Q: What chemical problem does this site pose for an antibody?

A: The target, a bacterial RidA family protein, presents helices where small alanines and other nonpolar side chains lie among acidic ones. A binder has to cover the greasy surface without leaving the nearby carboxylates short of water or polar partners. All structures and binding effects discussed here come from computation, not from laboratory tests.

Q: The target sequence is: MTSKSLTKPMATYVHTRRVGSLLFVAGQGSRDPVTNAYAGVTRDSMGLVTAHDIAAQTAAVLANVERALKAEGLSRADLVDVTVFLTDMGEFQAMNEVWNEFFAATPAPTRTTVAVVRLPGDNFVEMKAIAAFPT

The starting antibody Fv is: VH: QVQLEQSGAEVKKPGSSVKVSCKASGPDFIYFKYSWVRQAPGQGLEWMGRIYPVFDIINYAQKFQGRVTFTADKSTATSYMELRSLKSEDTAVYYCARSSLSSERRGMDVWGLGTTVTVSS VL: DIVMTQSPLSLPVIPGEPASISCRSSQSLLYSNGDNSLDWYLQKPGQSPQLLIYLASNRFSGVPDRFSGSGSGTDFTLTISRVEAEDVGVYYCLQDLPGSPGTFGGGTKLEIK

Predicted starting complex, target first:
Amino acid sequence: MTSKSLTKPMATYVHTRRVGSLLFVAGQGSRDPVTNAYAGVTRDSMGLVTAHDIAAQTAAVLANVERALKAEGLSRADLVDVTVFLTDMGEFQAMNEVWNEFFAATPAPTRTTVAVVRLPGDNFVEMKAIAAFPT
Amino acid sequence: QVQLEQSGAEVKKPGSSVKVSCKASGPDFIYFKYSWVRQAPGQGLEWMGRIYPVFDIINYAQKFQGRVTFTADKSTATSYMELRSLKSEDTAVYYCARSSLSSERRGMDVWGLGTTVTVSS
Amino acid sequence: DIVMTQSPLSLPVIPGEPASISCRSSQSLLYSNGDNSLDWYLQKPGQSPQLLIYLASNRFSGVPDRFSGSGSGTDFTLTISRVEAEDVGVYYCLQDLPGSPGTFGGGTKLEIK
Repeated sequence: MTSKSLTKPMATYVHTRRVGSLLFVAGQGSRDPVTNAYAGVTRDSMGLVTAHDIAAQTAAVLANVERALKAEGLSRADLVDVTVFLTDMGEFQAMNEVWNEFFAATPAPTRTTVAVVRLPGDNFVEMKAIAAFPT
Repeated sequence: QVQLEQSGAEVKKPGSSVKVSCKASGPDFIYFKYSWVRQAPGQGLEWMGRIYPVFDIINYAQKFQGRVTFTADKSTATSYMELRSLKSEDTAVYYCARSSLSSERRGMDVWGLGTTVTVSS
Repeated sequence: DIVMTQSPLSLPVIPGEPASISCRSSQSLLYSNGDNSLDWYLQKPGQSPQLLIYLASNRFSGVPDRFSGSGSGTDFTLTISRVEAEDVGVYYCLQDLPGSPGTFGGGTKLEIK
């Protein structure tokens, strides 16, 4: 029914696709793969998002990226390039701190960070990645 | 709004072990960092270590390296600190604290009430 | 582990007067992103510690504006512009550089004369 280690895609696409020695990782959001809840989100009684914790969101996104890598026998050390999408560039520093801890003991990939008007669902950060298989 | 509920007081003999629990309310447990801090009677705060459950990143203070183990259980939203080979100087109040990295909340912004561990023969 | 040295150890203050607490680290707390990874905590009598200042100079939510933090690198100061009776307790600095063990300072007991 669903992948036990990955969130369900919201439309027809795959989490990863291999081409030669490269692995393309689709944009990963902040959903927990077990609970399907968006990380770090505070809601009012009507279910509308009233606040979010970008550090928790970033941690969930990076965990989902790594989950997708591990399903292919890779780890964060195999990341080559990551594109980061933020809904608010004012959260850049807090996102960076989670990122820096995630890569503290491994080489970091190349990175581009851009601001976007909105992301699908209750995501305030999303990451798309490319990894490489060892040769 | 998150609360940290710690397990009850413990009396232990030298050479034994203690395992203190810290249950976090609400969702998102694994996406935050949790620290353990102790305070011996009449003494200052002593940082023991930190766990980042989602990444399994653990940092121990060198003093406790080899004697302490942090674990986390996602299904119960509970962080654990186990201290082995207890000595009388391990008598203290043991606090858990949640750390945030957000732009408006940093550091250990939520603390448990503490768990008293008494080590005596 | 990074050594944190606080002074003074005891700080008697007359209500309404300023107070200043110093914290010095054995190495720079300036992280690669430009932040100083230094927090200040207050432990009131019989209570768990509470966060006052993070990243050297930012007041935590709900902390009165009479509390301020300053400093960079290895030297940091917590200042209370006008001490009130409710400020009694023990103040601790903490360094928490990402990826390394954290360390508390030895504490400064603030008390009313």

How are residues identified?

A: Numbering is sequential along each chain. Binder residues are marked heavy-chain or light-chain, and all others belong to the target. Each mutant is compared with the template, the best design so far.

Q: Is the mutant with heavy-chain Tyr31 to Phe, Leu101 to Ile and Ser102 to Asn predicted to be a poorer binder than the template?

A: Yes, much poorer. In CDR-H1, heavy-chain Phe31 still covers Ala39, Ala56, Ala59 and Ala60, but lacks the hydroxyl that bonded to Asp32. In CDR-H3, heavy-chain Ile101 reaches Glu97 and Glu101 as well as Val98, while heavy-chain Asn102 only grazes Asp53, where serine packed. The lost hydrogen bond may matter, but no mutation is isolated.

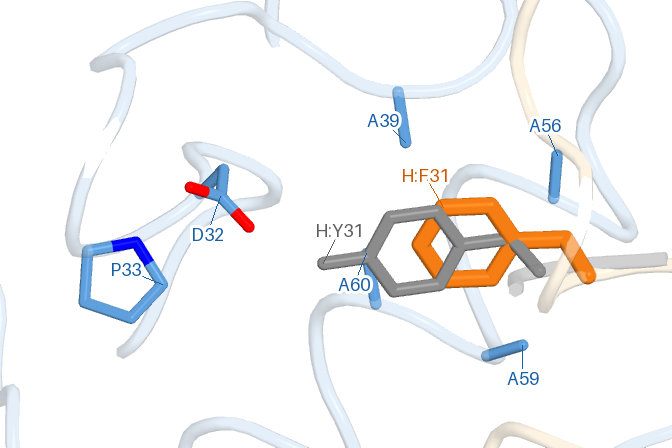
Heavy-chain Tyr31 to Phe near Asp32 and Ala56, with the old side chain gray, the new one orange and target residues blue. Each close-up shows one of several predicted models, with close polar atoms joined by dashes; the description keeps to bonds found in a majority of the models.

Q: Would heavy-chain Tyr31 to Asp, Lys33 to Arg and Ile57 to Lys change predicted binding?

A: Yes, it is far weaker, and no reliable pose emerges. The original lysine and isoleucine both met Glu101, through a salt bridge and packing respectively. Replacing the ring over the alanines with a carboxylate is a plausible cost, though the new contacts are unknown.

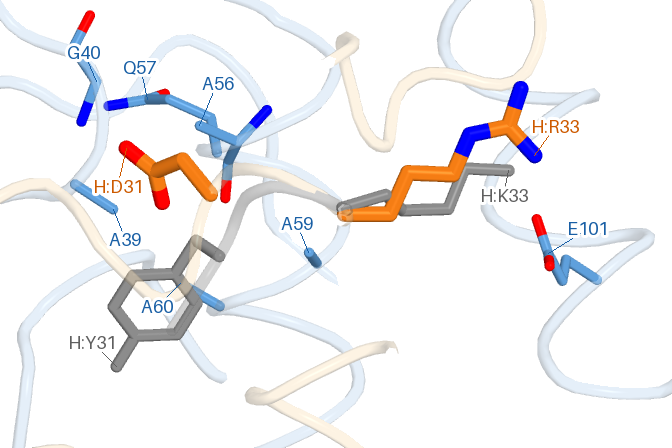
Heavy-chain Tyr31 to Asp and Lys33 to Arg, laid onto the earlier pose near Ala56, Ala59 and Glu101.

Q: Is the target expected to be bound less tightly after heavy-chain Ile30 to Leu and Tyr52 to Arg, with light-chain Tyr31 to Trp?

A: Yes, far less tightly. The isoleucine only brushed Asp32, but the heavy-chain tyrosine, in CDR-H2, lay against Glu101, and the light-chain one, in CDR-L1, against Asn100. The mutant's placement is too uncertain to show what replaces those contacts.

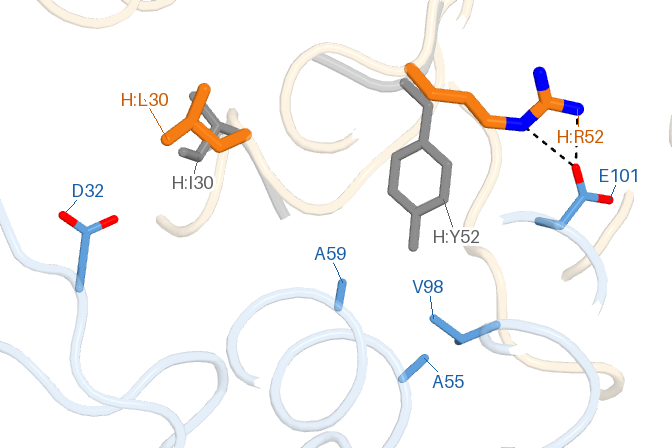
Heavy-chain Tyr52 to Arg and Ile30 to Leu, with Asp32, Val98 and Glu101.

Q: Does heavy-chain Phe55 to Trp push predicted affinity up or down?

A: Up, and this becomes the template. The CDR-H2 phenylalanine sat against Ala59, Leu62, Ala63, Val98 and Phe102. Tryptophan keeps most of that nonpolar patch, trades Leu62 for Glu101 and hydrogen-bonds to the Ala59 backbone. The pose shifts, so heavy-chain Tyr52 bonds to Glu101 while heavy-chain Tyr31 releases Asp32. The indole's combination of a broad face and an NH donor probably helps in this setting.

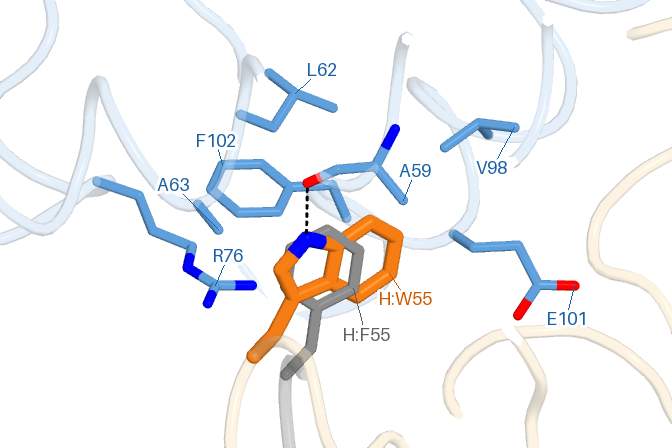
Heavy-chain Phe55 to Trp among Ala59, Leu62, Ala63, Val98 and Phe102.

Q: Is the mutant with heavy-chain Tyr52 to Trp and light-chain Pro98 to Leu modelled to bind more tightly or more loosely?

A: Much more loosely. The new indole touches Ala59, Val98 and Glu101, but loses tyrosine's hydrogen bond to Glu101. The leucine, in CDR-L3, rests on Glu101 as proline did. The binder shifts and heavy-chain Trp55 loses its backbone bond, so the added bulk may displace a useful neighbour.

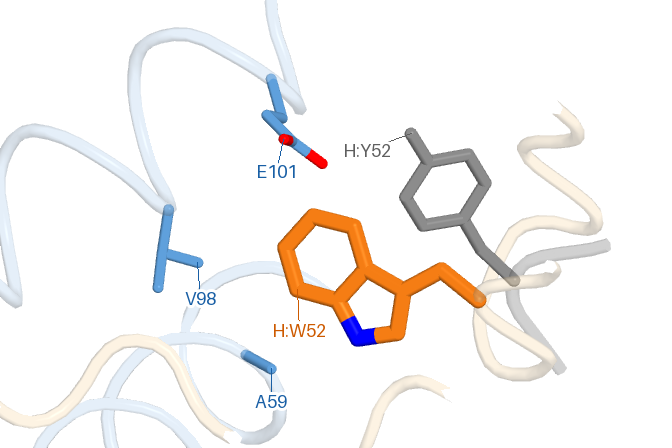
Heavy-chain Tyr52 to Trp beside Ala59, Val98 and Glu101.

Q: Rate heavy-chain Asp28 to Ser and Asp56 to Val, with light-chain Pro98 to Tyr.

A: Most likely very harmful to predicted binding. Heavy-chain Ser28 gives up aspartate's hydrogen bond to the Gly40 backbone, and heavy-chain position 56 has no lasting contact either way. Light-chain Tyr98 reaches Asn100 as well as Glu101, while light-chain Tyr31 loses its hold on Asn100, perhaps through crowding.

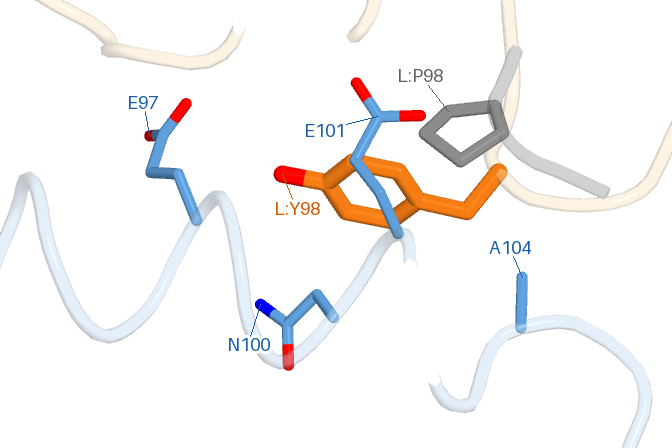
Light-chain Pro98 to Tyr near Asn100 and Glu101.

Q: Do heavy-chain Tyr52 to Asn and Leu101 to His, with light-chain Tyr31 to Ser, make a poorer predicted binder?

A: Yes, far poorer, with no dependable pose. The tyrosines bonded to Glu101 and the Asn100 backbone, and the leucine covered Val98. Shorter or more polar replacements may be unable to do those jobs.

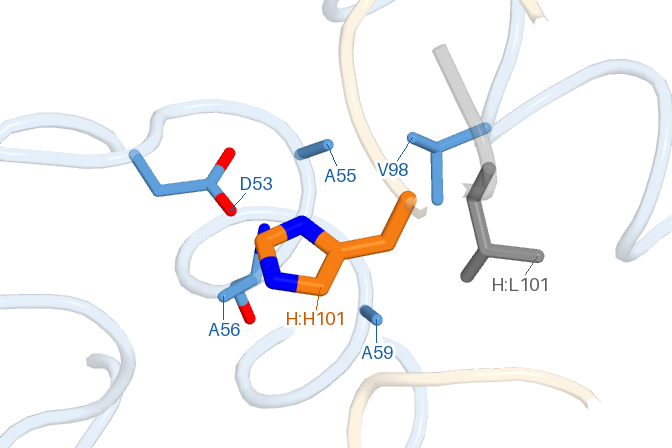
Heavy-chain Leu101 to His, laid onto the earlier pose near Asp53, Ala55 and Val98.

Q: Would heavy-chain Tyr52 to Arg and Asp56 to Asn leave computed binding any different?

A: Yes, much weaker, even though the arginine forms a salt bridge with Glu101 in place of tyrosine's hydrogen bond. Heavy-chain position 56 stays off the target. Meanwhile heavy-chain Arg106 loses its own bridge to Glu101, and light-chain Tyr31 its bond to the Asn100 backbone. The new charge pair may simply displace an existing one.

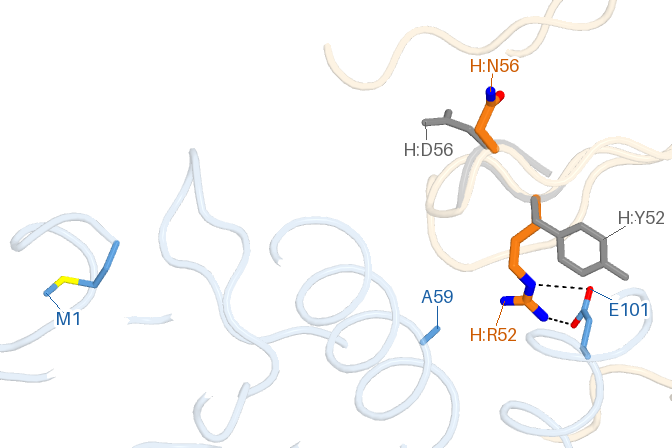
Heavy-chain Tyr52 to Arg and Asp56 to Asn, with Ala59 and Glu101.

Q: Will predicted binding be less tight after heavy-chain Ser102 to Lys and Arg106 to His?

A: No, about equally tight, so the template stays. Lysine packs against Ala55, which serine only skimmed, while histidine drops the salt bridge to Glu101. Heavy-chain Asp28 also lets go of Gly40. Either these changes offset each other or those contacts count for little.

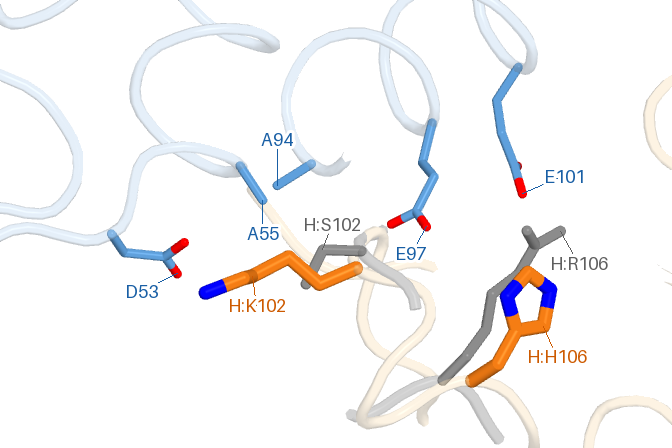
Heavy-chain Ser102 to Lys and Arg106 to His near Ala55, Glu97 and Glu101.

Q: Which way do heavy-chain Ser99 to Lys and light-chain Asn33 to Asp move expected affinity?

A: Up, and both carry forward in the new template. The contacts do not readily explain it. The CDR-H3 lysine, like the serine, makes no persistent contact, and the CDR-L1 aspartate puts a like charge near Glu97, which asparagine hardly reached. Heavy-chain Ser102 and Glu104 do settle against Ala94, but heavy-chain Arg106 loses its bridge to Glu101.

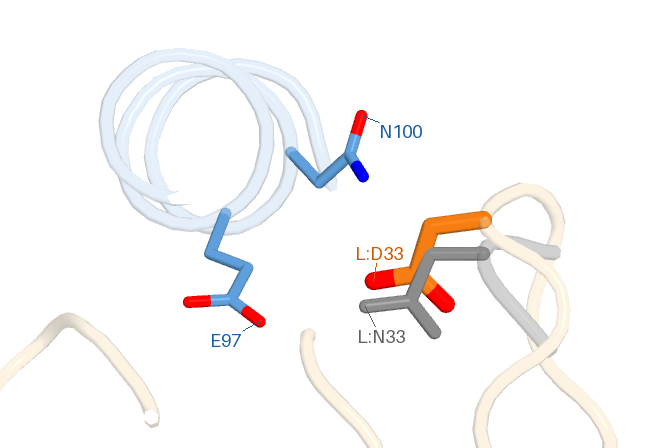
Light-chain Asn33 to Asp near Glu97 and Asn100.

Q: Is binding predicted to be tighter or looser with heavy-chain Leu101 to Val and light-chain Ser37 to Tyr and Pro98 to Gln?

A: Much looser. In CDR-L1, the tyrosine lies against Glu97 and hydrogen-bonds to it, where serine had no regular contact. The glutamine exchanges proline's packing on Glu101 for a bond to Asn100. But the shorter valine leaves Val98 and scarcely reaches Asp53, and in the shifted pose heavy-chain Tyr52 loses its bond to Glu101.

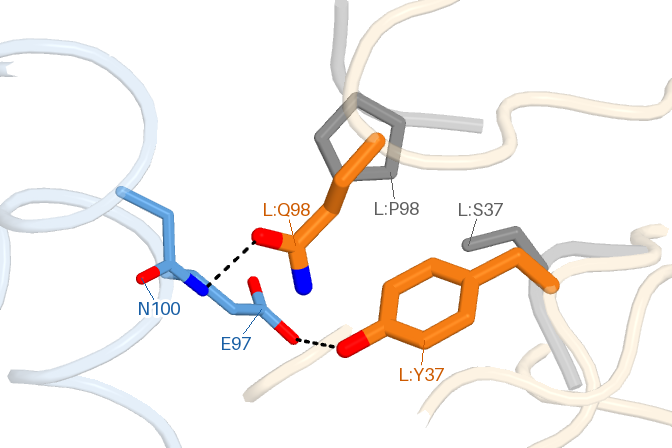
Light-chain Pro98 to Gln and Ser37 to Tyr near Glu97 and Asn100, with the old binder laid onto the new pose.

Q: Rate heavy-chain Leu101 to Val with just light-chain Pro98 to Gln.

A: Very harmful, the predictions suggest. The glutamine now bonds to the Glu97 backbone, and the valine again abandons Val98. The pose moves, and heavy-chain Tyr52 and Trp55 lose their hydrogen bonds. The light-chain tyrosine is therefore not needed for a large drop.

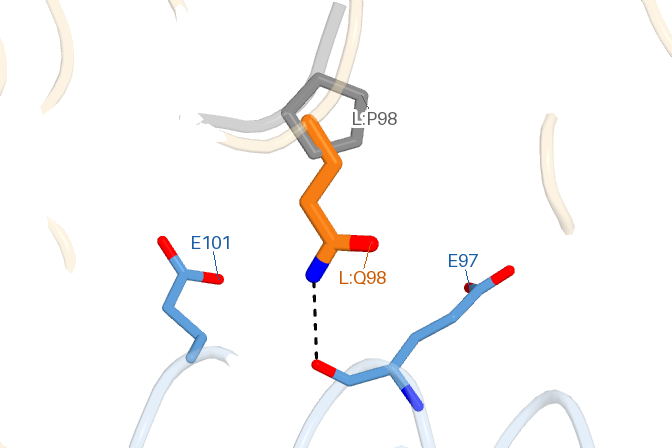
Light-chain Pro98 to Gln near Glu97 and Glu101, with the old binder laid onto the new pose.

Q: Is the mutant with heavy-chain Tyr52 to Phe, Trp55 to Phe and Leu101 to Val a poorer binder in the model?

A: Yes, by a wide margin. Both phenylalanines pack against the target, but they lack the donors that bonded to Glu101 and the Ala59 backbone. The valine once more slips off Val98 as the pose changes, making it a recurring suspect.

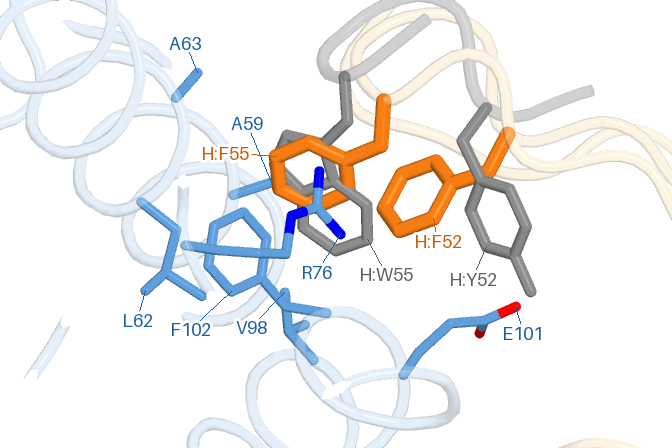
Heavy-chain Trp55 to Phe and Tyr52 to Phe near Ala59, Leu62, Glu101 and Phe102.

Q: Would heavy-chain Leu101 to Val alone alter predicted binding?

A: Yes, it is weaker, though less drastically than in the combinations. Valine sits on Ala55 and Ala94 instead of Val98, the binder shifts, and heavy-chain Tyr52 loses its bond to Glu101. Leucine's longer reach, without branching next to the backbone, probably seats the loop better.

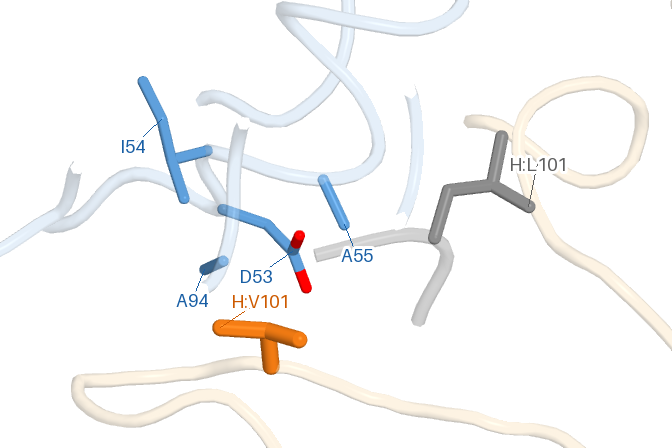
Heavy-chain Leu101 to Val near Ala55 and Ala94, with the old binder laid onto the new pose.

Q: Is the target expected to be held less tightly after heavy-chain Trp55 to Phe and light-chain Ser37 to Tyr and Pro98 to Gln?

A: No, more tightly, and all three enter the template. The phenylalanine gives up the Ala59 backbone bond but regains Leu62. The tyrosine adds packing and a hydrogen bond at Glu97, and the glutamine moves from Glu101 to Glu97 and bonds to Asn100. As the pose shifts, heavy-chain Tyr31 recovers Asp32. The same light-chain pair fared badly alongside heavy-chain Val101 and Trp55, so its value appears to depend on its surroundings.

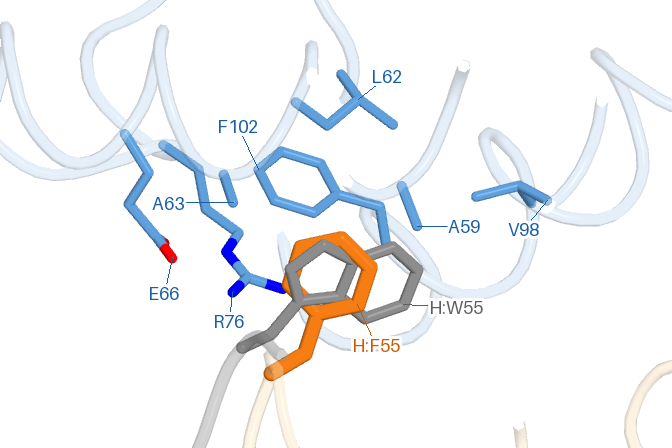
Heavy-chain Trp55 to Phe among Ala59, Leu62, Ala63 and Phe102.

Q: Which design is best overall?

A: That one, with a confidently modelled interface and far better predicted binding than the start. It carries heavy-chain Ser99 to Lys and light-chain Asn33 to Asp, Ser37 to Tyr and Pro98 to Gln. Heavy-chain Lys99 now forms a salt bridge with Asp53, and heavy-chain Leu101 lies on Gly40, Val41 and Asp53.

Its sequence is: VH: QVQLEQSGAEVKKPGSSVKVSCKASGPDFIYFKYSWVRQAPGQGLEWMGRIYPVFDIINYAQKFQGRVTFTADKSTATSYMELRSLKSEDTAVYYCARKSLSSERRGMDVWGLGTTVTVSS VL: DIVMTQSPLSLPVIPGEPASISCRSSQSLLYSDGDNYLDWYLQKPGQSPQLLIYLASNRFSGVPDRFSGSGSGTDFTLTISRVEAEDVGVYYCLQDLQGSPGTFGGGTKLEIK

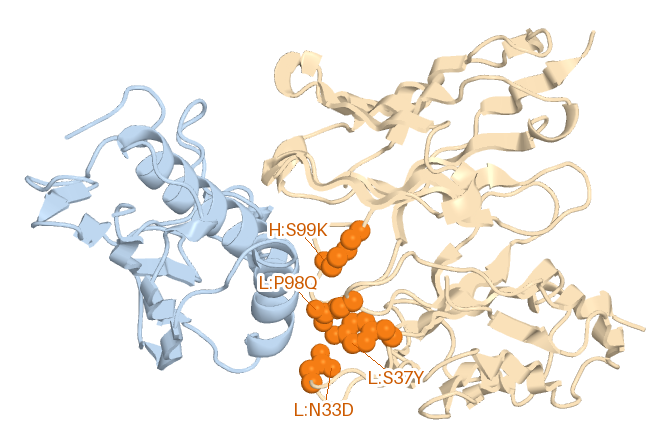
The final complex, with the target pale blue, the binder pale orange and side chains that differ from the start as orange spheres.

Q: What does this target want from a binder?

A: The predictions favor aromatic rings over the nonpolar helix surface: heavy-chain Tyr31 on the alanines, with its hydroxyl toward Asp32, and Phe or Trp at heavy-chain position 55, depending on context, against Ala59, Ala63 and Phe102. They also favor heavy-chain Tyr52 beside Glu101 and heavy-chain Leu101.

Around that core, the best design meets the acids with positive charges: heavy-chain Lys33 at Glu101, Lys74 at Asp32, Lys99 at Asp53, and Arg105 and Arg106 at Glu97. Light-chain Tyr31, Tyr37 and Gln98 supply hydrogen bonds to Asn100 and Glu97.

The predictions argue against shortening heavy-chain Leu101 to valine. They also discourage replacing heavy-chain Tyr31 or Tyr52, or light-chain Tyr31, although those changes appear only in combinations. A new salt bridge or hydrogen bond is best judged together with the contacts that disappear around it.